The binder covers a mostly helical surface of Tai4, an amidase immunity protein of the type VI secretion system from Undibacterium, where nonpolar side chains lie among charged ones. All structures and binding outcomes here are computed; none is measured.

Target: MSQFPTPLLLFFALAAISFSANAMNDKEAYRNLMYFQTAKSESEYCENKLHIQAIPQQTKWRNLHAAVMARSIGTLEQHFINDKGASKKDMPAAIAAVWKKLEEVDKRELASTRTYKTCLKFPESLKFYESQLVK

Starting minibinder, the initial lead: MSEKSYKKLSLKELEKRKDDGLYFVIEALLSGKDTDDYSPEIQELLSKIAQAFFRAPQVRSNPEEYRKALIEFLDLVDELEEAKEKEKKR

Predicted starting complex, target first:
């Protein structure tokens, strides 16, 4: 059996898989989730309030990035367990409380900034939010 | 430190600072058992900070307005940090 490069190649592949799955830091996870949340809120405002189709586009976009969203959630769960001593039982409530407050503000800002004209450009909003995601 | 001028930073640098600011704000919200435990001053700052954060992407099509919104967010986060430090000393 060849001594090298097979072992080096396996090490690189394993390291890449491991770190790729958990490469995201807490700041990046918070940013990703904020953009997933505001994309959802914007689509709902545009469609429900201004009657401009947006929700199907946002749903497709979110599904395209579902792995990023899942990694972001997992990163924050680890952060709470490792750095704040939270149990898994307490974690969803703490996250949900903060997120609910942020969602209320997000919806208020959308109502004051989104117009018929800007909602017609909702696909451009999704492109911007995508550009801000960390994979 | 109020002498740090956000006006001298590039847009990319401001966006990176925004990540640091968001982290600080969310961690501050999580460190309280309930946001109602914060003083009225801190509660108002948290509301203004969240408003500035969500407003910034809404004005992104105008680079000057986007930059201004990012600076406003960062200034407010600095105010929150100062207010929290003052309240710890009481």
């Amino acid at each position: 059996m060849s001594q090298f490069p097979t072992p080096l190649l396996l090490f690189f592949a394993l390291a890449a898989i491991s770190f790729s799955a958990n490469a995201m830091n807490d700041k990046e996870a918070y940013r990703n989730l904020m953009y997933f949340q505001t994309a959802k809120s914007e689509s709902e405002y545009c469609e429900n309030k201004l009657h401009i189709q947006a929700i199907p586009q946002q749903t497709k976009w979110r599904n395209l990035h579902a792995a990023v969203m899942a990694r972001s959630i997992g990163t924050l769960e680890q952060h709470f367990i490792n750095d704040k001593g939270a149990s898994k039982k307490d974690m969803p409530a703490a996250i949900a409380a903060v997120w609910k407050k942020l969602e209320e503000v997000d919806k208020r800002e959308l109502a004051s900034t989104r117009t018929y004209k800007t909602c017609l450009k909702f696909p451009e909003s999704l492109k911007f939010y995508e550009s801000q995601l960390v994979k | 430190m109020s002498e740090k001028s956000y006006k001298k930073l590039s847009l990319k640098e401001l966006e990176k600072r925004k990540d640091d600011g968001l982290y600080f704000v969310i961690e501050a919200l999580l460190s309280g058992k309930d946001t109602d435990d914060y003083s009225p001053e801190i509660q108002e700052l948290l509301s203004k900070i969240a408003q500035a954060f969500f407003r910034a992407p809404q004005v992104r099509s105008n680079p000057e307005e986007y930059r201004k919104a990012l600076i406003e967010f960062l200034d407010l986060v600095d105010e929150l940090e100062e207010a929290k430090e003052k309240e710890k000393k009481r």

Each variant mutates the current lead and is compared with it.

## Variant 1

Problem: What does Gln51Lys, in binder helix 2, do?

Solution: It brings a large predicted gain and becomes the current lead. Like glutamine, lysine rests against target Glu109. Its positive charge plausibly suits this acidic neighbor, although no salt bridge appears. Binder Leu29 and Leu30 also gain contact with target Lys101.

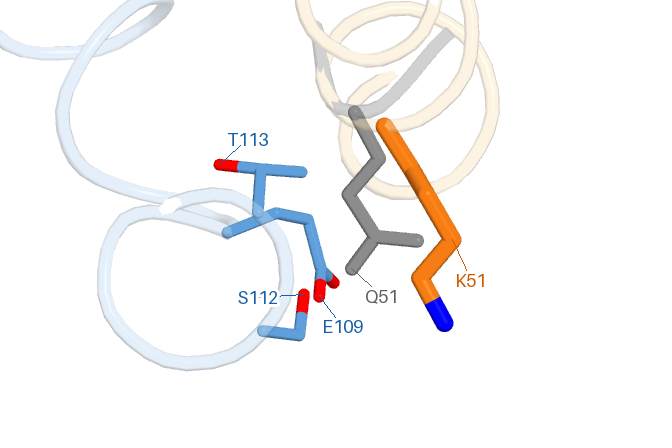
Gln51Lys near target Glu109, Ser112 and Thr113, with the old side chain gray, the new one orange and target residues blue. These views use one predicted model apiece and draw its polar contacts as dashes; the discussion ignores those that don't recur across predictions.

## Variant 2

Problem: How does Ala50Thr, in helix 2, fare?

Solution: Predicted binding is reduced. Threonine keeps alanine's contact with target Val105 and adds Glu109, but binder Gln43, Leu46 and Ser47 all lose target Arg108. The branched side chain may nudge the helix aside.

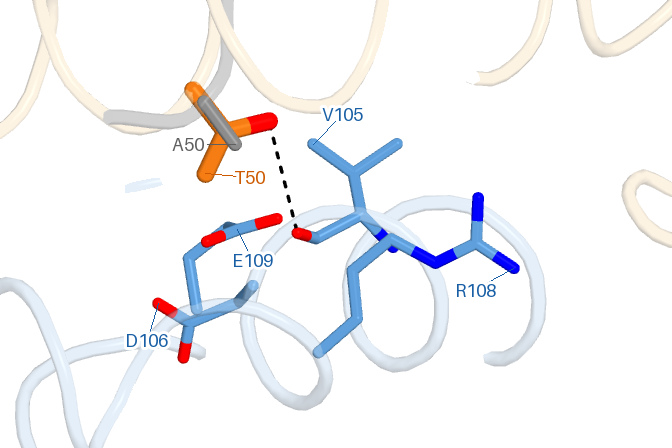
Ala50Thr with target Val105, Asp106, Arg108 and Glu109.

## Variant 3

Problem: What follows from Pro57Ala, late in helix 2?

Solution: The predicted loss is large. Proline sits against target Phe128, whereas alanine only grazes Tyr35, Phe128 and Tyr129. The binder shifts, and helix 1 contacts rearrange. That movement, perhaps specific to this lead, may matter more than the missing ring.

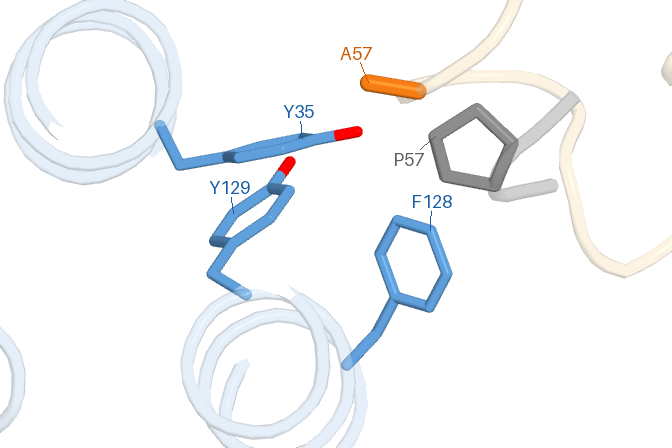
Pro57Ala with target Tyr35, Phe128 and Tyr129.

## Variant 4

Problem: What happens when Tyr23Lys in helix 1 accompanies Phe54Leu in helix 2?

Solution: The variant is expected to be a stronger binder and becomes the current lead. Lys23 retains tyrosine's contacts with target Asp26, Lys27 and Tyr30, adding a salt bridge to Asp26. Leu54 gives up target Met34 and Thr38 but gains Glu109 and a backbone hydrogen bond with Arg114. Either mutation, or both, could be responsible.

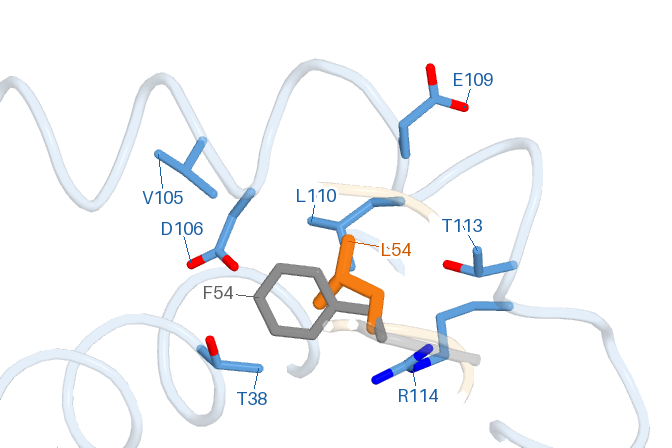
Phe54Leu with target residues including Thr38, Asp106, Glu109, Thr113 and Arg114.

## Variant 5

Problem: What is the effect of Ser61Gly, in the loop after helix 2?

Solution: Predicted binding is essentially unchanged, so the current lead stays. Neither residue makes lasting contact with the target, which probably explains the indifference.

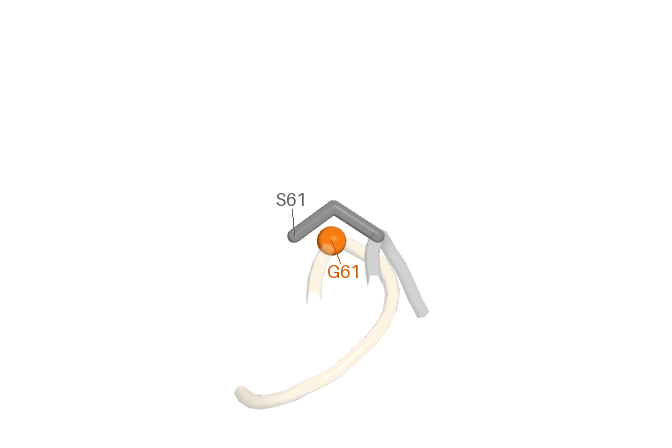
Ser61Gly, with no target residue close enough to show.

## Variant 6

Problem: How do Leu22Met and Glu27Asp, both in helix 1, fare?

Solution: The modelled interaction gets weaker. Met22 keeps leucine's contacts with target Arg31 and Met34. Asp27 preserves the hydrogen bond to target Tyr30 and salt bridge to Lys84, but loses the hydrogen bond to His79. Its shorter reach is a possible cause, though the pair cannot establish that.

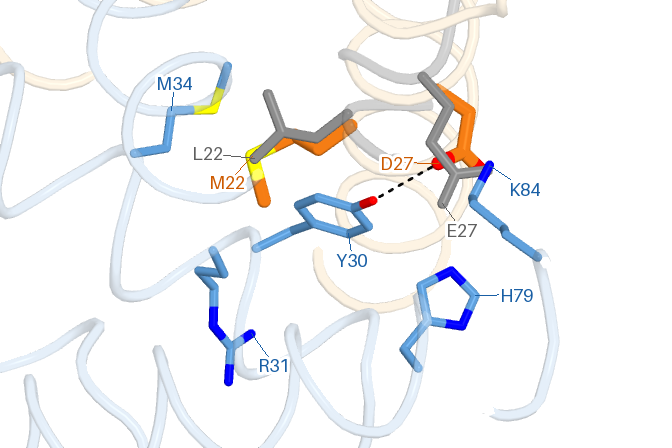
Glu27Asp and Leu22Met with target Tyr30, Arg31, Met34, His79 and Lys84.

## Variant 7

Problem: What comes of Asp19Thr with Ile26Met, in helix 1?

Solution: The pair is predicted to be tolerated, leaving the current lead in place. Thr19 replaces a salt bridge to target Arg31 with a hydrogen bond, while binder Glu15 gains a bridge to that arginine, possibly compensating. Met26 keeps isoleucine's contacts with target Tyr30 and Leu102 and adds Val98.

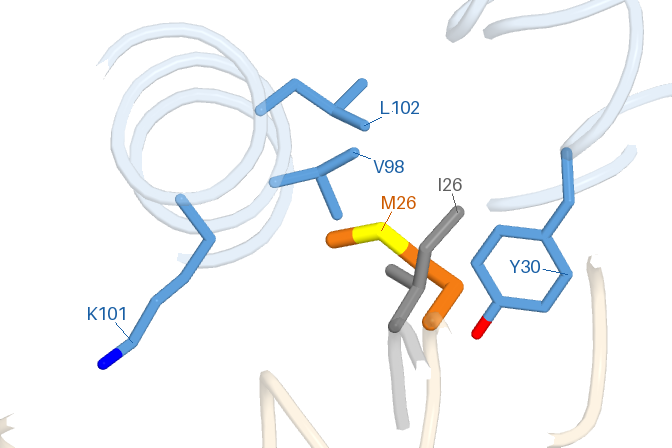
Ile26Met with target Tyr30, Val98, Lys101 and Leu102.

## Variant 8

Problem: What results from Ile26Arg in helix 1 plus Arg60Val in the loop after helix 2?

Solution: The combination is predicted to be severely damaging, and the binder cannot be placed reliably. In the current lead, Ile26 meets target Tyr30 and Leu102, and Arg60 meets Phe128. Burying a charge in isoleucine's nonpolar site is likely costly, but shortening residue 60 may contribute.

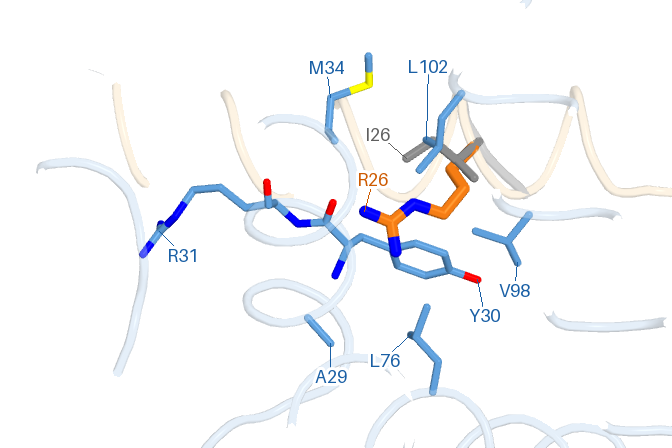
Ile26Arg, overlaid on the current lead's pose, with target residues including Tyr30, Met34, Val98 and Leu102.

## Variant 9

Problem: How does Gln43Ser combined with Pro57Ala, both in helix 2, compare?

Solution: Predicted binding holds steady, and neither mutation is kept. Serine loses only glutamine's marginal contact with target Arg108. Alanine now maintains proline's contacts with target Phe128 and Tyr129, so the earlier loss apparently depends on the surrounding sequence.

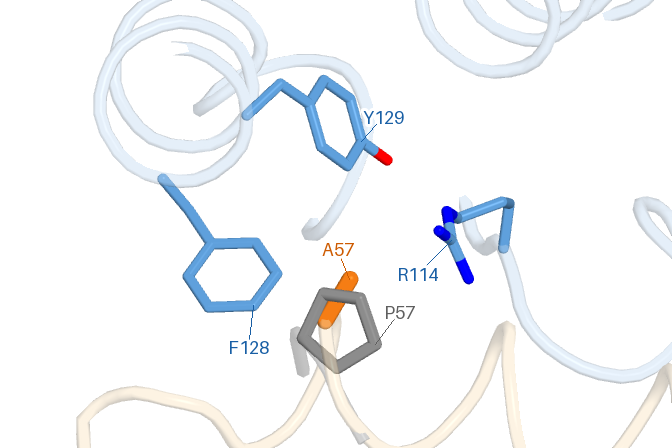
Pro57Ala with target Arg114, Phe128 and Tyr129.

## Variant 10

Problem: What does Lys23His, in helix 1, do?

Solution: It gives a predicted loss. Histidine still touches target Lys27 and Tyr30, but the salt bridge to Asp26 becomes a hydrogen bond, and binder Glu27 loses its bond to target His79. Shorter and mostly uncharged, histidine probably complements the aspartate less well.

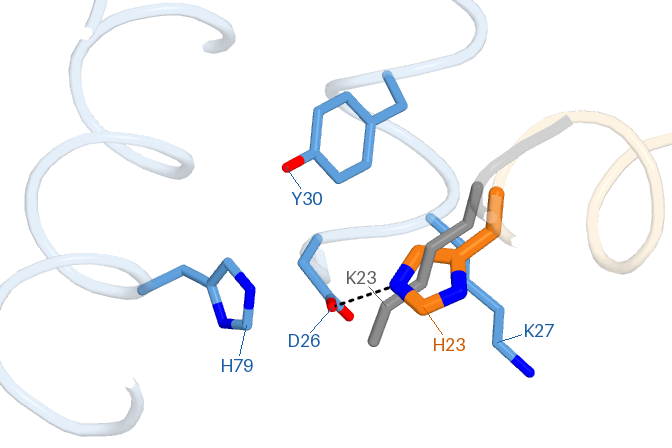
Lys23His with target Asp26, Lys27, Tyr30 and His79.

## Variant 11

Problem: What follows from Leu29Phe in helix 1 with Leu54Ala in helix 2?

Solution: This variant is expected to be a weaker binder. Phe29 trades packing against target Lys101 for a backbone hydrogen bond. Ala54 retains target Thr113 and the backbone bond with Arg114 but loses leucine's packing against Asp106, Glu109 and Arg114. An underfilled site is plausible, though neither mutation is isolated.

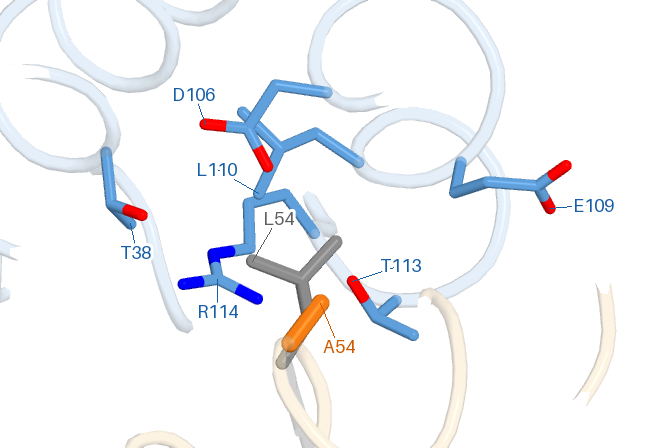
Leu54Ala with target residues including Asp106, Glu109, Thr113 and Arg114.

## Variant 12

Problem: How does Thr35Leu, in the loop after helix 1, fare?

Solution: The modelled interaction is about as strong as before, so the current lead stands. A hydrogen bond to target Glu104 gives way to packing against it, suggesting this bond is replaceable.

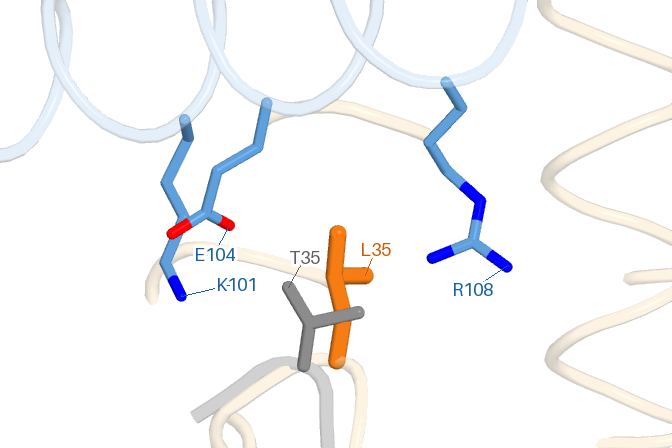
Thr35Leu with target Lys101, Glu104 and Arg108.

## Variant 13

Problem: What happens with Lys18Ser in helix 1 and Pro57Phe in helix 2?

Solution: Predicted binding is greatly reduced, and no dependable pose emerges. In the current lead, Lys18 hydrogen-bonds to target Tyr35 and Gln132, while Pro57 nestles against Phe128 and Tyr129. Serine may be too short, phenylalanine too bulky, or both.

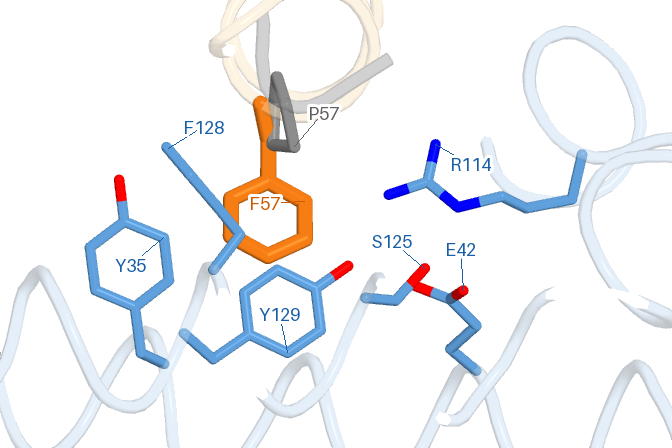
Pro57Phe, overlaid on the current lead's pose, with target residues including Tyr35, Arg114, Phe128 and Tyr129.

## Variant 14

Problem: What is the effect of Tyr66Phe, in helix 3?

Solution: It is predicted to be tolerated, but is not carried forward. Both rings contact target Phe128, so the hydroxyl seems dispensable.

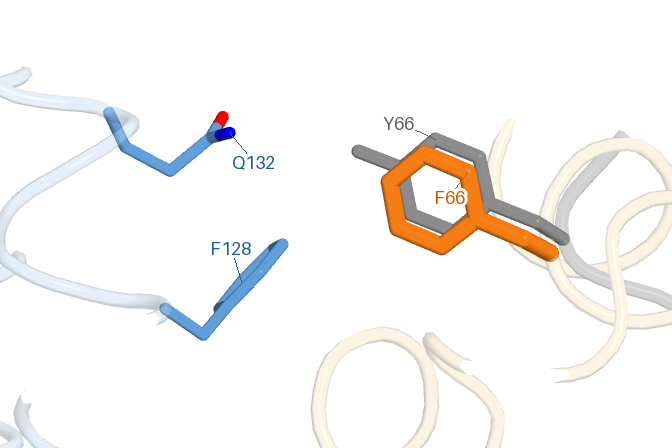
Tyr66Phe with target Phe128 and Gln132.

## Variant 15

Problem: What does Leu22Met, in helix 1, do alone?

Solution: Predicted binding is about the same, and the current lead remains. Methionine keeps contact with target Met34 while losing Arg31. This points toward Glu27Asp, alone or through the pairing, as the source of the loss in variant 6.

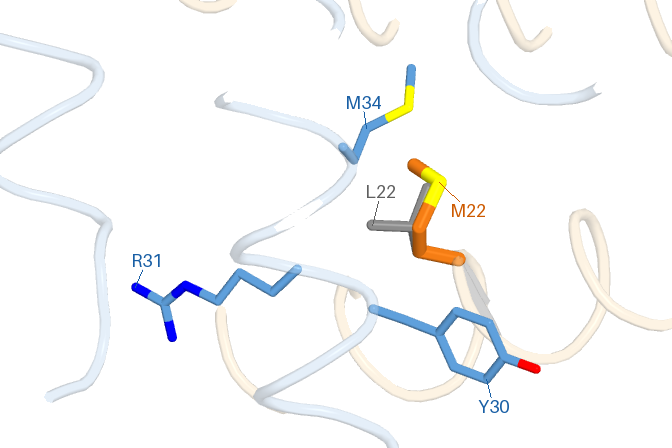
Leu22Met with target Tyr30, Arg31 and Met34.

## Variant 16

Problem: How do Gly32Leu, in the loop after helix 1, and Pro57Ala in helix 2 fare together?

Solution: There is no clear predicted gain or loss, and neither is kept. Leu32 merely brushes target Lys101, where glycine has no steady contact. Ala57 again holds target Phe128 and Tyr129, suggesting that a small side chain can suffice here.

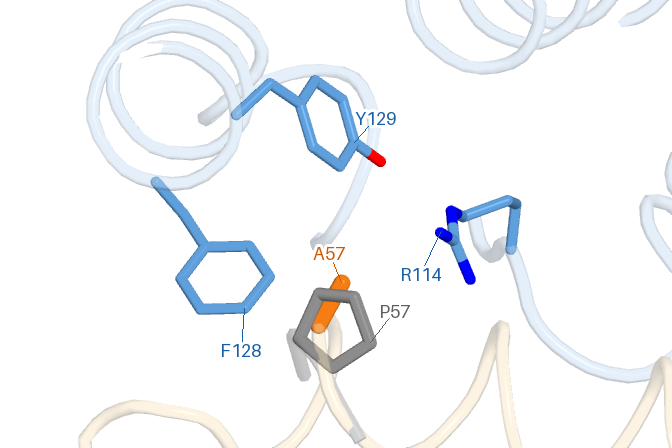
Pro57Ala with target Arg114, Phe128 and Tyr129.

## What the target wants

The best design is variant 4, carrying Tyr23Lys, Gln51Lys and Phe54Leu. It has a confidently modelled interface and is expected to be a much stronger binder than the starting design.

Final sequence: MSEKSYKKLSLKELEKRKDDGLKFVIEALLSGKDTDDYSPEIQELLSKIAKAFLRAPQVRSNPEEYRKALIEFLDLVDELEEAKEKEKKR

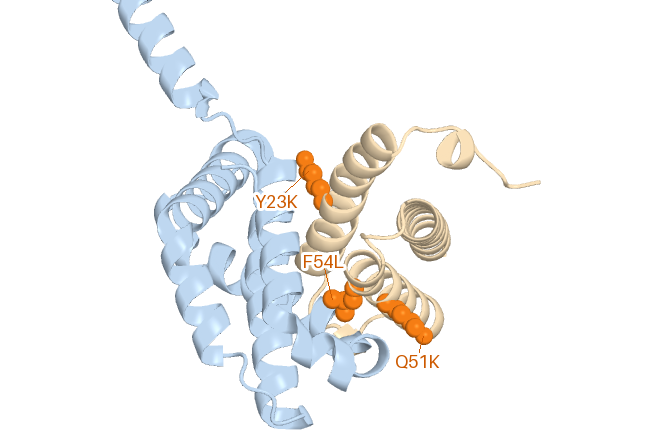
The final complex, target pale blue and binder pale orange, with side chains that differ from the start as orange spheres.

Along binder helix 1, the predictions favor Lys23 beside target Asp26, and Glu27 reaching target Tyr30, His79 and Lys84. They accept leucine or methionine at binder position 22, against target Met34, and isoleucine or methionine at 26, against target Tyr30 and Leu102.

Along helix 2, they favor small Ala50 against target Val105, Lys51 near target Glu109, and Leu54 between target Asp106 and Arg114. Binder position 57 suits a compact residue against target Phe128 and Tyr129, with proline more dependable than alanine. Binder positions 35, 61 and 66 tolerate the mutations tried.

The predictions disfavor binder Thr50 and His23. On less certain evidence from paired mutations, they also argue against arginine at 26, a bulky ring at 29 or 57, and shortening residues 18, 27, 54 or 60.